Designing a nanobody against 6-carboxy-5,6,7,8-tetrahydropterin synthase

How does a binder grip a surface where oily and aromatic side chains lie among charged and polar ones? It must cover the former without stranding the latter away from water. That is the problem posed by this patch of helices and loops on bacterial 6-carboxy-5,6,7,8-tetrahydropterin synthase.

Target sequence: MYRISKQFSFSAAHSLHELSPEHPCTRLHGHNYVITVHLKSEQLNKTGFVCDYKELEKIKEYIDTHLDHQNLNDVMFPLNPSAENLAKMLYDIFKPSFPQLYAVEVSETPKTSAVYEPESE

Starting nanobody: QVQLQESGGGLVQAGGSLRLSCAASGRIPKGYNLGWFRQAPGKEREFVAAIESVLGFTNYADSVKGRFTISRDNAKNTVYLQMNSLKPEDTAVYYCAAGLFSSDISLYRYWGQGTQVTVSS

Backbone model:
């Protein structure tokens, strides 16, 4: 089994709802997000890769077009724009076009991350 | 605020083809995408296909892969479902829906009235 990952970054704002009004995350604030996509395959292509890197540029284009410099409350409605919900949303968006994808990781800070990795099969 | 109108349903022989259209009027929220669901008599509404609004990523239910093709015309705010090699099992009311790009029905906020497709043997 071969595994690879690639990181992408963007900046966006959000506020979290379903929290107490005094909770700091209920106010609109910004993060520098890092998205890590995780791909795996038992077989490599003719050039020795799990996935053609040119295809992964489509993920960057999606992030730059839909997420970067946006308010995630608008982009992700009706989901609360937590890192966990963003990870699953991005997995669901990319999986049909990237069959080797097995997890999406979202970091809002250098020390924390949320990972969506559905059960195999 | 968003209104969806399906058209193109009808009666067709097994093995035949049909093209559904869904015209959206009003302002589709940023990040929302158009998709197709269907409901056969006595069954729950199920995902058929969706197309992502910016890059055109597509997702298909396994039961229709290779037979159905979703496409869009952004200038007309319209999506199409080309249905080829139709089977009696495809008989259903077909609904257009707008929501996040997902096969999860709970993420679709706006729905059309539906159009009947009947496939005779």
């Amino acid at each position: 089994m071969y595994r690879i990952s690639k990181q992408f970054s963007f900046s966006a704002a959000h506020s979290l709802h379903e929290l107490s009004p005094e909770h700091p995350c209920t106010r609109l604030h910004g993060h520098n997000y890092v998205i890590t996509v995780h791909l795996k395959s038992e077989q490599l292509n003719k050039t020795g890769f799990v996935c053609d890197y040119k295809e992964l540029e489509k993920i960057k284009e999606y992030i730059d077009t839909h997420l970067d410099h946006q308010n995630l409350n608008d982009v992700m409605f009706p989901l609360n724009p937590s890192a966990e919900n963003l990870a699953k949303m991005l997995y669901d968006i990319f999986k049909p076009s990237f069959p080797q994808l097995y997890a999406v990781e979202v970091s809002e800070t250098p020390k924390t991350s949320a990972v969506y990795e559905p059960e195999s099969e | 605020q968003v209104q969806l109108q399906e058209s193109g349903g009808g009666l067709v022989q097994a093995g035949g083809s049909l093209r559904l259209s869904c015209a959206a009027s009003g302002r589709i929220p940023k990040g929302y995408n158009l998709g197709w669901f269907r409901q056969a008599p006595g069954k729950e509404r199920e995902f058929v296909a969706a197309i992502e609004s910016v890059l055109g990523f597509t997702n298909y239910a396994d039961s229709v892969k290779g037979r159905f093709t979703i496409s869009r015309d952004n200038a007309k705010n319209t999506v199409y479902l080309q249905m080829n090699s139709l089977k009696p099992e495809d008989t259903a009311v077909y609904y257009c829906a707008a929501g996040l790009f997902s096969s999860d029905i709970s993420l679709y906020r706006y729905w059309g009235q539906g159009t009947q497709v009947t496939v005779s043997s």

All structures and binding effects here are computed estimates that experiments would have to confirm. Residues are numbered sequentially along each chain, not by an antibody scheme, and CDR1 to CDR3 are the nanobody's binding loops. Each mutant is compared with the parent sequence, meaning the best design so far.

1. Q: Does L100P damage the interface? A: Yes, binding likely suffers. Binder Leu100, in CDR3, rests against target Met76 and Leu79, whereas the mutant cannot be placed reliably. Proline may reach this oily patch poorly or distort the loop. Leucine stays.

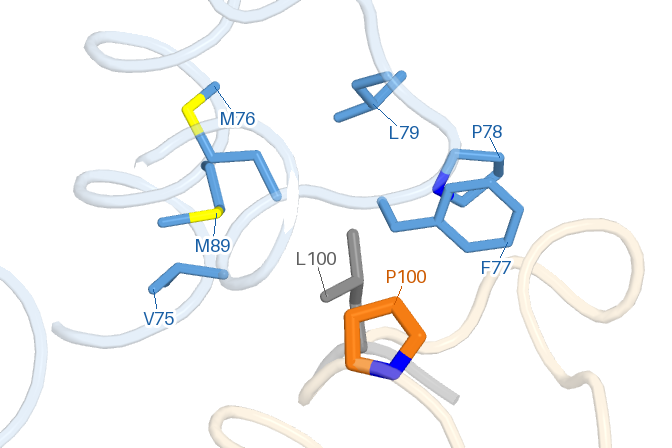
L100P near target Met76, Leu79 and Met89, with the old side chain gray, the new one orange and target residues blue. Throughout, dashed lines are the polar contacts of just the one model drawn; the text counts only contacts that most of the models share.

2. Q: Would L55I hurt how this binder sticks to the target? A: No, it is predicted to help. Both side chains at this CDR2 position meet target Glu61 and Tyr62, so the contacts do not explain the gain. Isoleucine branches nearer the backbone, which may suit the local shape. This mutant becomes the parent sequence.

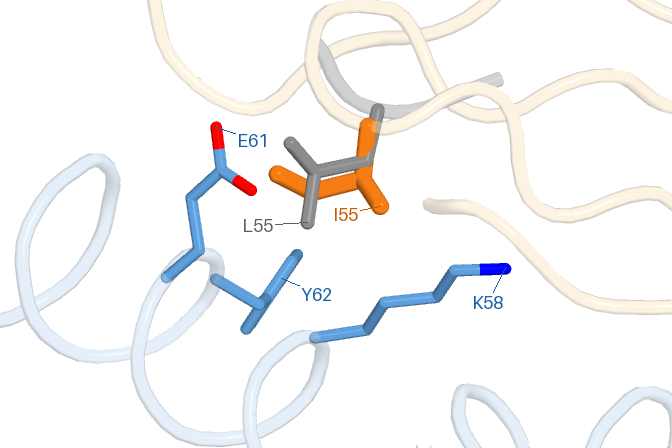
L55I beside target Lys58, Glu61 and Tyr62.

3. Q: Is the mutant with I55L and F101L going to bind worse? A: Yes, it is expected to. Binder Leu55 still meets target Glu61 and Tyr62, and Leu101 in CDR3 keeps target Ile93, while binder Leu100 shifts from target Leu79 to Met89. Undoing the previous gain could account for the decline, leaving the effect of F101L unclear. Neither replacement is kept.

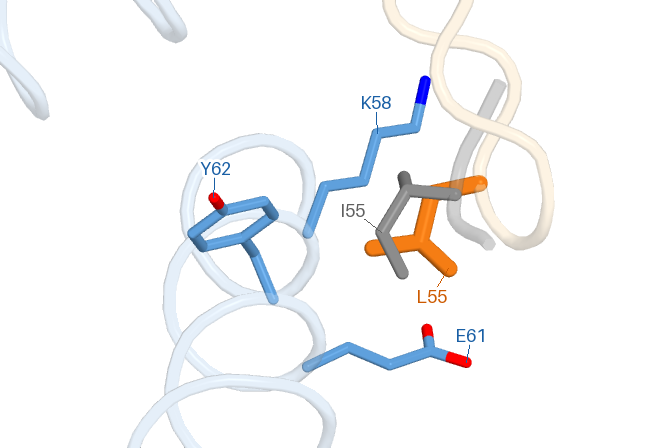
I55L beside target Lys58, Glu61 and Tyr62.

4. Q: What do F57N, T58V, L107G and R109L together do to binding? A: They greatly impair predicted binding, and no dependable complex emerges. In the parent sequence, which stands, Phe57 of CDR2 nestles among target Lys58, Tyr62, Ile93, Phe94, Ser97 and Phe98, while binder Thr58 only grazes the surface. In CDR3, Leu107 covers target Pro78 and Leu79, and Arg109 meets target Phe77. Removing the ring and the leucine probably sacrifices much nonpolar packing, though the effects cannot be separated.

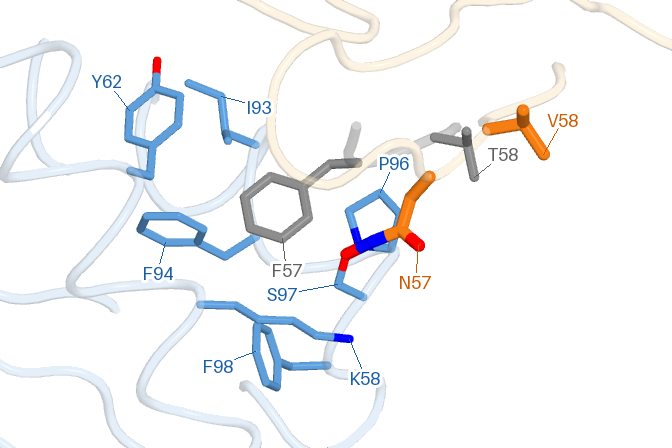
F57N and T58V near target Tyr62, Ile93, Phe94, Pro96 and Ser97.

5. Q: Does K30R damage the interface? A: No, binding likely holds about level. Binder Lys30, in CDR1, leans on target Gln70. Arginine keeps that contact and adds hydrogen bonds to target Gln70 and the backbone of Thr65. Such bonds may merely replace bonds to water, yielding little. Lysine stays.

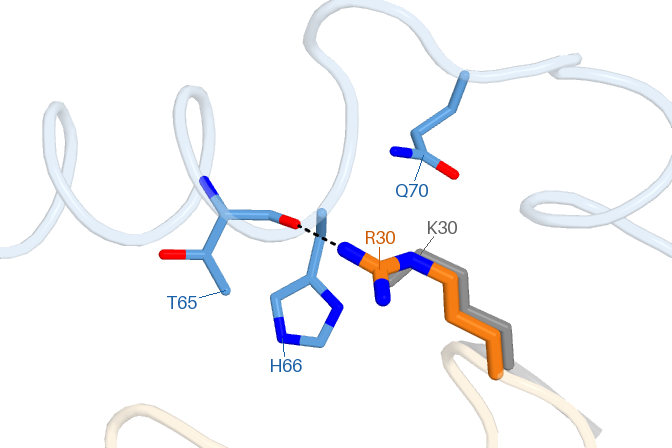
K30R beside target Thr65, His66 and Gln70.

6. Q: Would E52A with T58A hurt the binder's grip? A: Yes, the pair is predicted to hurt. Binder Glu52, in CDR2, lies against target Tyr62 and hydrogen-bonds to His66, whereas alanine only brushes Tyr62. Binder position 58 remains peripheral, and binder Phe101 gains target Asp92. Losing the glutamate's interactions seems the likelier cause. The parent sequence is unchanged.

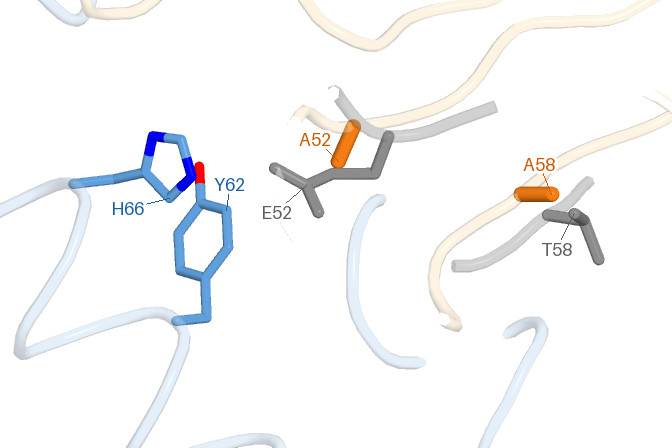
E52A and T58A with target Tyr62 and His66.

7. Q: Is the F57Y mutant going to bind worse? A: Yes, far worse by prediction, with no trustworthy placement on the target. Tyrosine adds just a hydroxyl, but binder Phe57 sits in a largely nonpolar hollow lined by target Tyr62, Ile93, Phe94 and Phe98. The hydroxyl plausibly finds neither room nor a bonding partner there. Phenylalanine stays.

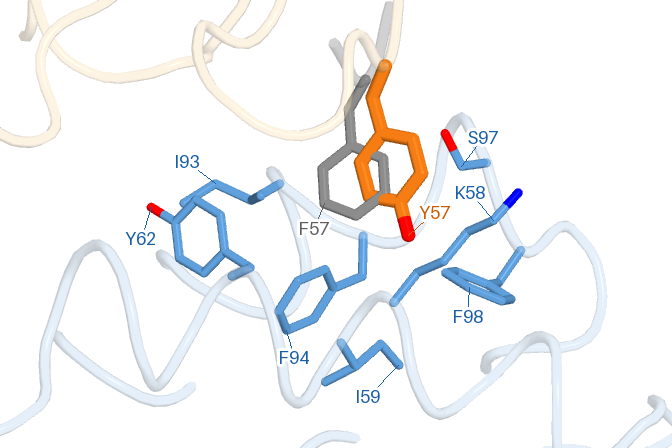
F57Y among target Tyr62, Ile93, Phe94 and Phe98.

8. Q: What do K30P and I55L do to binding? A: They impair it in the model. Binder Pro30 lets go of target Gln70, while Leu55 retains target Glu61 and Tyr62. Elsewhere, binder Tyr32 loses its hydrogen bond to the target Phe77 backbone, and binder Phe57 loses target Phe98. Leucine is already the less favored choice, and proline may also shift CDR1. Both are dropped.

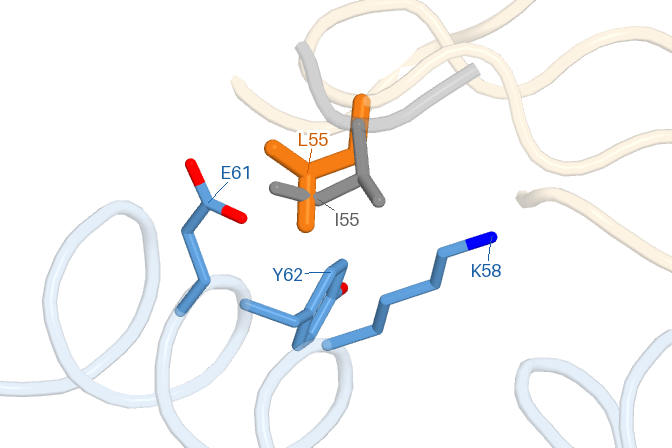
I55L against target Lys58, Glu61 and Tyr62.

9. Q: Do Y32D, E52T, L107I and R109W damage the interface? A: Yes, binding likely suffers. Binder Asp32 and Ile107 make no lasting contact, and Trp109 meets target Pro78 instead of Phe77. Binder Thr52 touches target Tyr62 and Ile93 but lacks the glutamate's bond to His66. New contacts, including hydrogen bonds from binder Lys30 to target Gln70 and from the binder Ser53 backbone to target His66, apparently cannot compensate. The parent sequence stands.

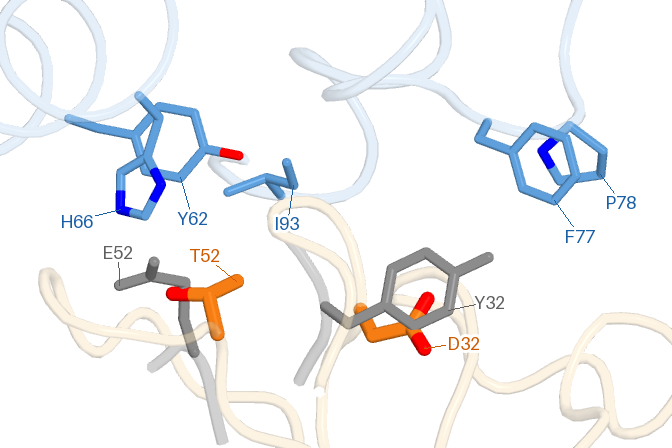
E52T and Y32D near target Tyr62, His66, Phe77 and Ile93.

10. Q: Would T58I hurt how the binder sticks? A: No, it likely has no real effect. Threonine and isoleucine at this CDR2 position both just skim target Pro96 and Ser97, so the added nonpolar surface probably has little to bury itself against. Threonine stays.

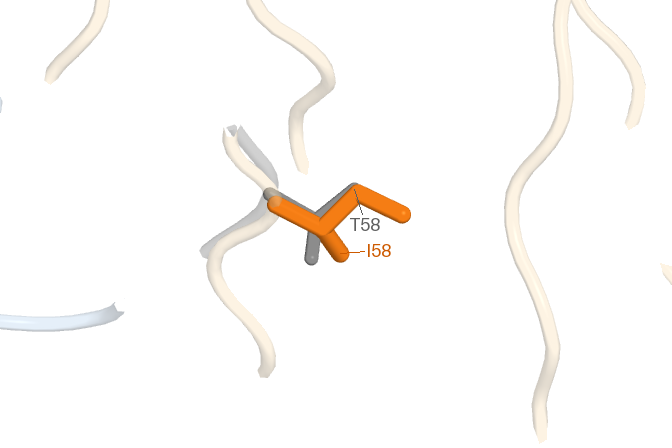
T58I, with no target residue close enough to be drawn.

11. Q: Is the mutant with Y32F and I55V going to bind worse? A: No, it is expected to bind about equally. Without the hydroxyl, binder Phe32 loses the hydrogen bond to target Phe77 and scarcely reaches that residue. Binder Val55 keeps target Glu61 and Tyr62 and adds Lys58, while binder Leu107 leaves target Pro78 and Leu79. The lost contacts may be dispensable, or gains may offset them. Neither replacement is adopted.

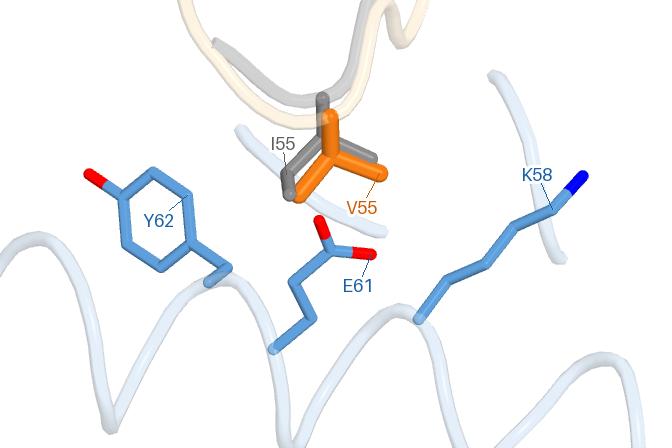
I55V beside target Lys58, Glu61 and Tyr62.

12. Q: What do E52V and V54Y do to binding? A: They are predicted to impair it. Binder Val52 touches target Tyr62 and His66, but its side chain cannot hydrogen-bond. Binder Val54 lies on target Thr65 and His66, whereas the larger tyrosine finds no stable contact. The binder Ser53 backbone gains a bond to target His66, yet binder Phe57 loses target Tyr62, suggesting that CDR2 seats less well. Both are discarded.

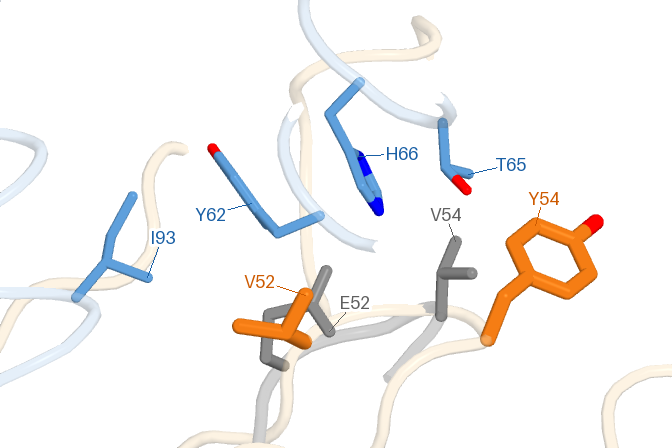
E52V and V54Y near target Tyr62, Thr65 and His66.

13. Q: Do Y32L, V54P, T58I and F101L damage the interface? A: No, they likely benefit binding. Binder Leu32 gives up target Phe77, and Pro54 keeps target Thr65 but not His66. Binder Ile58 grazes target Pro96, and Leu101 retains target Ile93. These contacts do not explain the gain. Proline might steady CDR2, but no single replacement can be credited. All four enter the parent sequence.

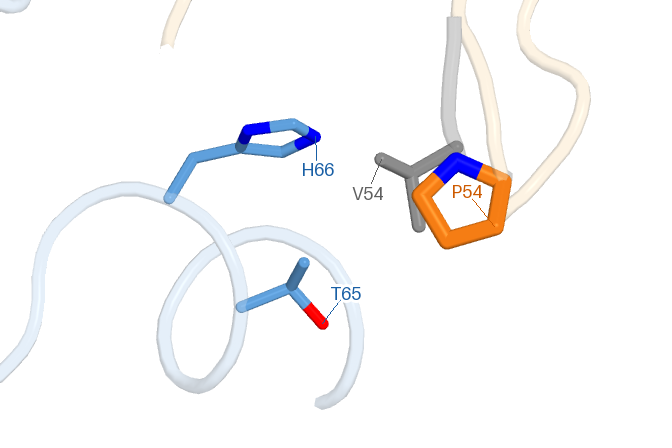
V54P beside target Thr65 and His66.

14. Q: Would K30R with I55F hurt the binder's grip? A: Yes, the pair is predicted to hurt badly. Binder Arg30 meets target Gln70 and hydrogen-bonds to the Thr65 backbone. Binder Phe55 spreads onto target Thr65 and His66, and its backbone bonds to target Lys58. However, binder Pro54 loses target Thr65, and binder Phe57 loses target Phe98. Since K30R alone looks neutral in an earlier background, crowding by the new ring is the main suspect. Neither is kept.

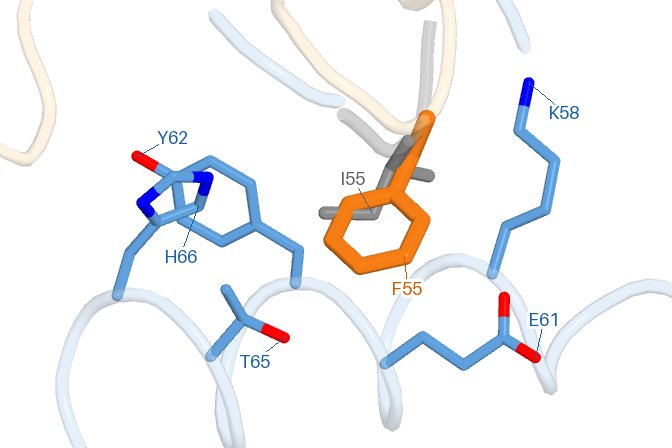
I55F among target Lys58, Glu61, Tyr62, Thr65 and His66.

15. Q: Is the mutant with K30L, I55H, F57E and L100S going to bind worse? A: Yes, far worse by prediction, and its position on the target is uncertain. Binder Lys30 is marginal, but the other replacements put polar groups where binder Ile55, Phe57 and Leu100 provide nonpolar packing. A charge beside target Ile93 and Phe94 could be especially costly, though it is not tested alone. The parent sequence stands.

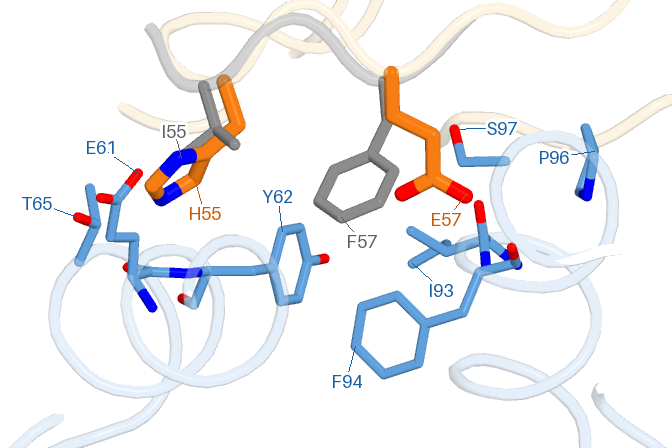
F57E and I55H, laid onto the earlier design's pose, near target Glu61, Tyr62, Ile93 and Phe94.

16. Q: What do N59L and L100I do to binding? A: They enhance predicted binding. Binder Leu59, in CDR2, meets target Pro96 as asparagine does, but offers that ring a nonpolar partner. Binder Ile100 keeps target Met76 and trades Leu79 for Met89. Either replacement, or both, may improve the hydrophobic fit. Both join the parent sequence.

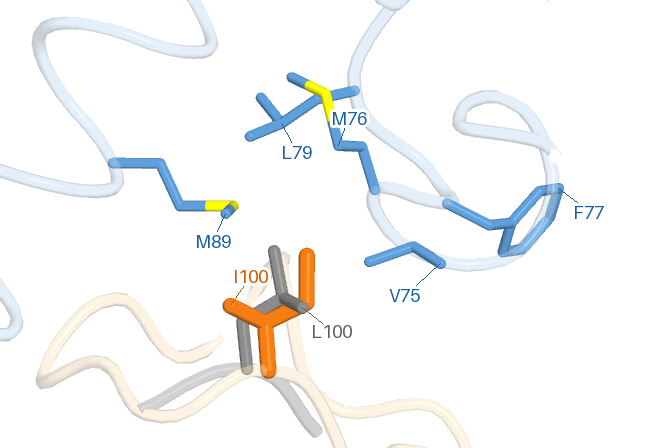
L100I near target Met76, Leu79 and Met89.

17. Q: Do P54K and I100V damage the interface? A: Yes, binding likely suffers severely. Binder Lys54 still touches target Thr65, and Val100 still meets target Met76 and Met89, although binder Ile55 loses target Thr65. So small a change in contacts hardly explains the drop. A looser CDR2 or thinner packing against the methionines might contribute. Proline and isoleucine stay.

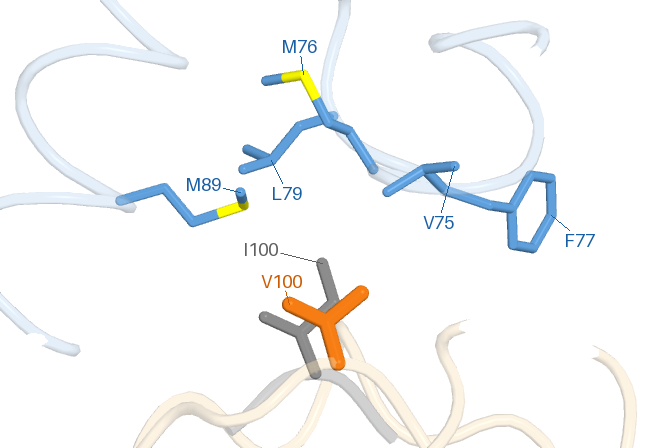
I100V near target Met76, Leu79 and Met89.

18. Q: Would I55F alone hurt how the binder sticks? A: Yes, it is predicted to hurt greatly. Binder Phe55 keeps target Glu61, Tyr62 and Thr65, adds His66, and exchanges packing against target Lys58 for a hydrogen bond from its own backbone. Binder Pro54 again loses target Thr65. Here the replacement is isolated, and its bulk probably pushes the neighboring loop out of place. Isoleucine stays.

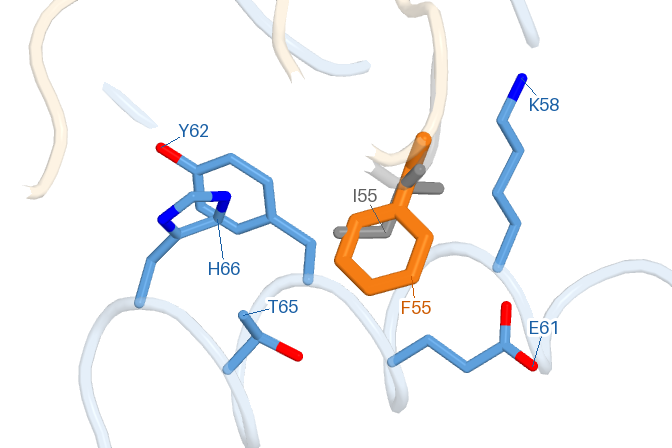
I55F beside target Lys58, Glu61, Tyr62, Thr65 and His66.

The best design overall is mutant 16, which carries Y32L, V54P, L55I, T58I, N59L, L100I and F101L. It is predicted to bind far better than the starting nanobody, with moderate confidence in the modelled interface.

Final sequence: QVQLQESGGGLVQAGGSLRLSCAASGRIPKGLNLGWFRQAPGKEREFVAAIESPIGFILYADSVKGRFTISRDNAKNTVYLQMNSLKPEDTAVYYCAAGILSSDISLYRYWGQGTQVTVSS

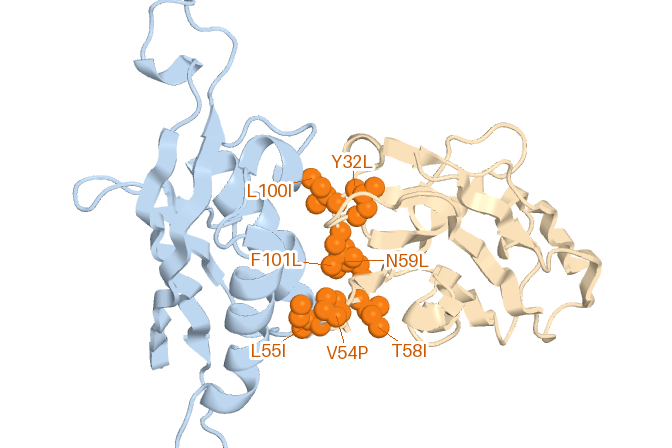
The final complex, with the target pale blue, the binder pale orange and side chains that differ from the start as orange spheres.

The predictions favor a binder that meets this target with closely fitted nonpolar side chains from CDR2 and CDR3. The clearest preferences are phenylalanine at binder position 57, among target Tyr62, Ile93, Phe94 and Phe98, and isoleucine at binder position 55, against target Glu61 and Tyr62. Valine, which also branches near the backbone, appears tolerable at 55 in combination. Binder Glu52 supplies a hydrogen bond to target His66, and every mutant replacing it fares worse, though each carries other replacements.

Evidence from combined replacements supports binder Pro54 on target Thr65, Leu59 on target Pro96, Ile100 on target Met76 and Met89, and Leu101 on target Ile93. Binder Leu107 and Arg109 cover the target loop from Phe77 to Leu79, while binder positions 30, 32 and 58 seem more forgiving.

The predictions argue against a hydroxyl or other polar group at binder position 57, a bulky ring at 55, and proline at 100, with weaker evidence against shortening that last side chain. They favor a snug fit at these positions over simply adding contacts or hydrogen bonds.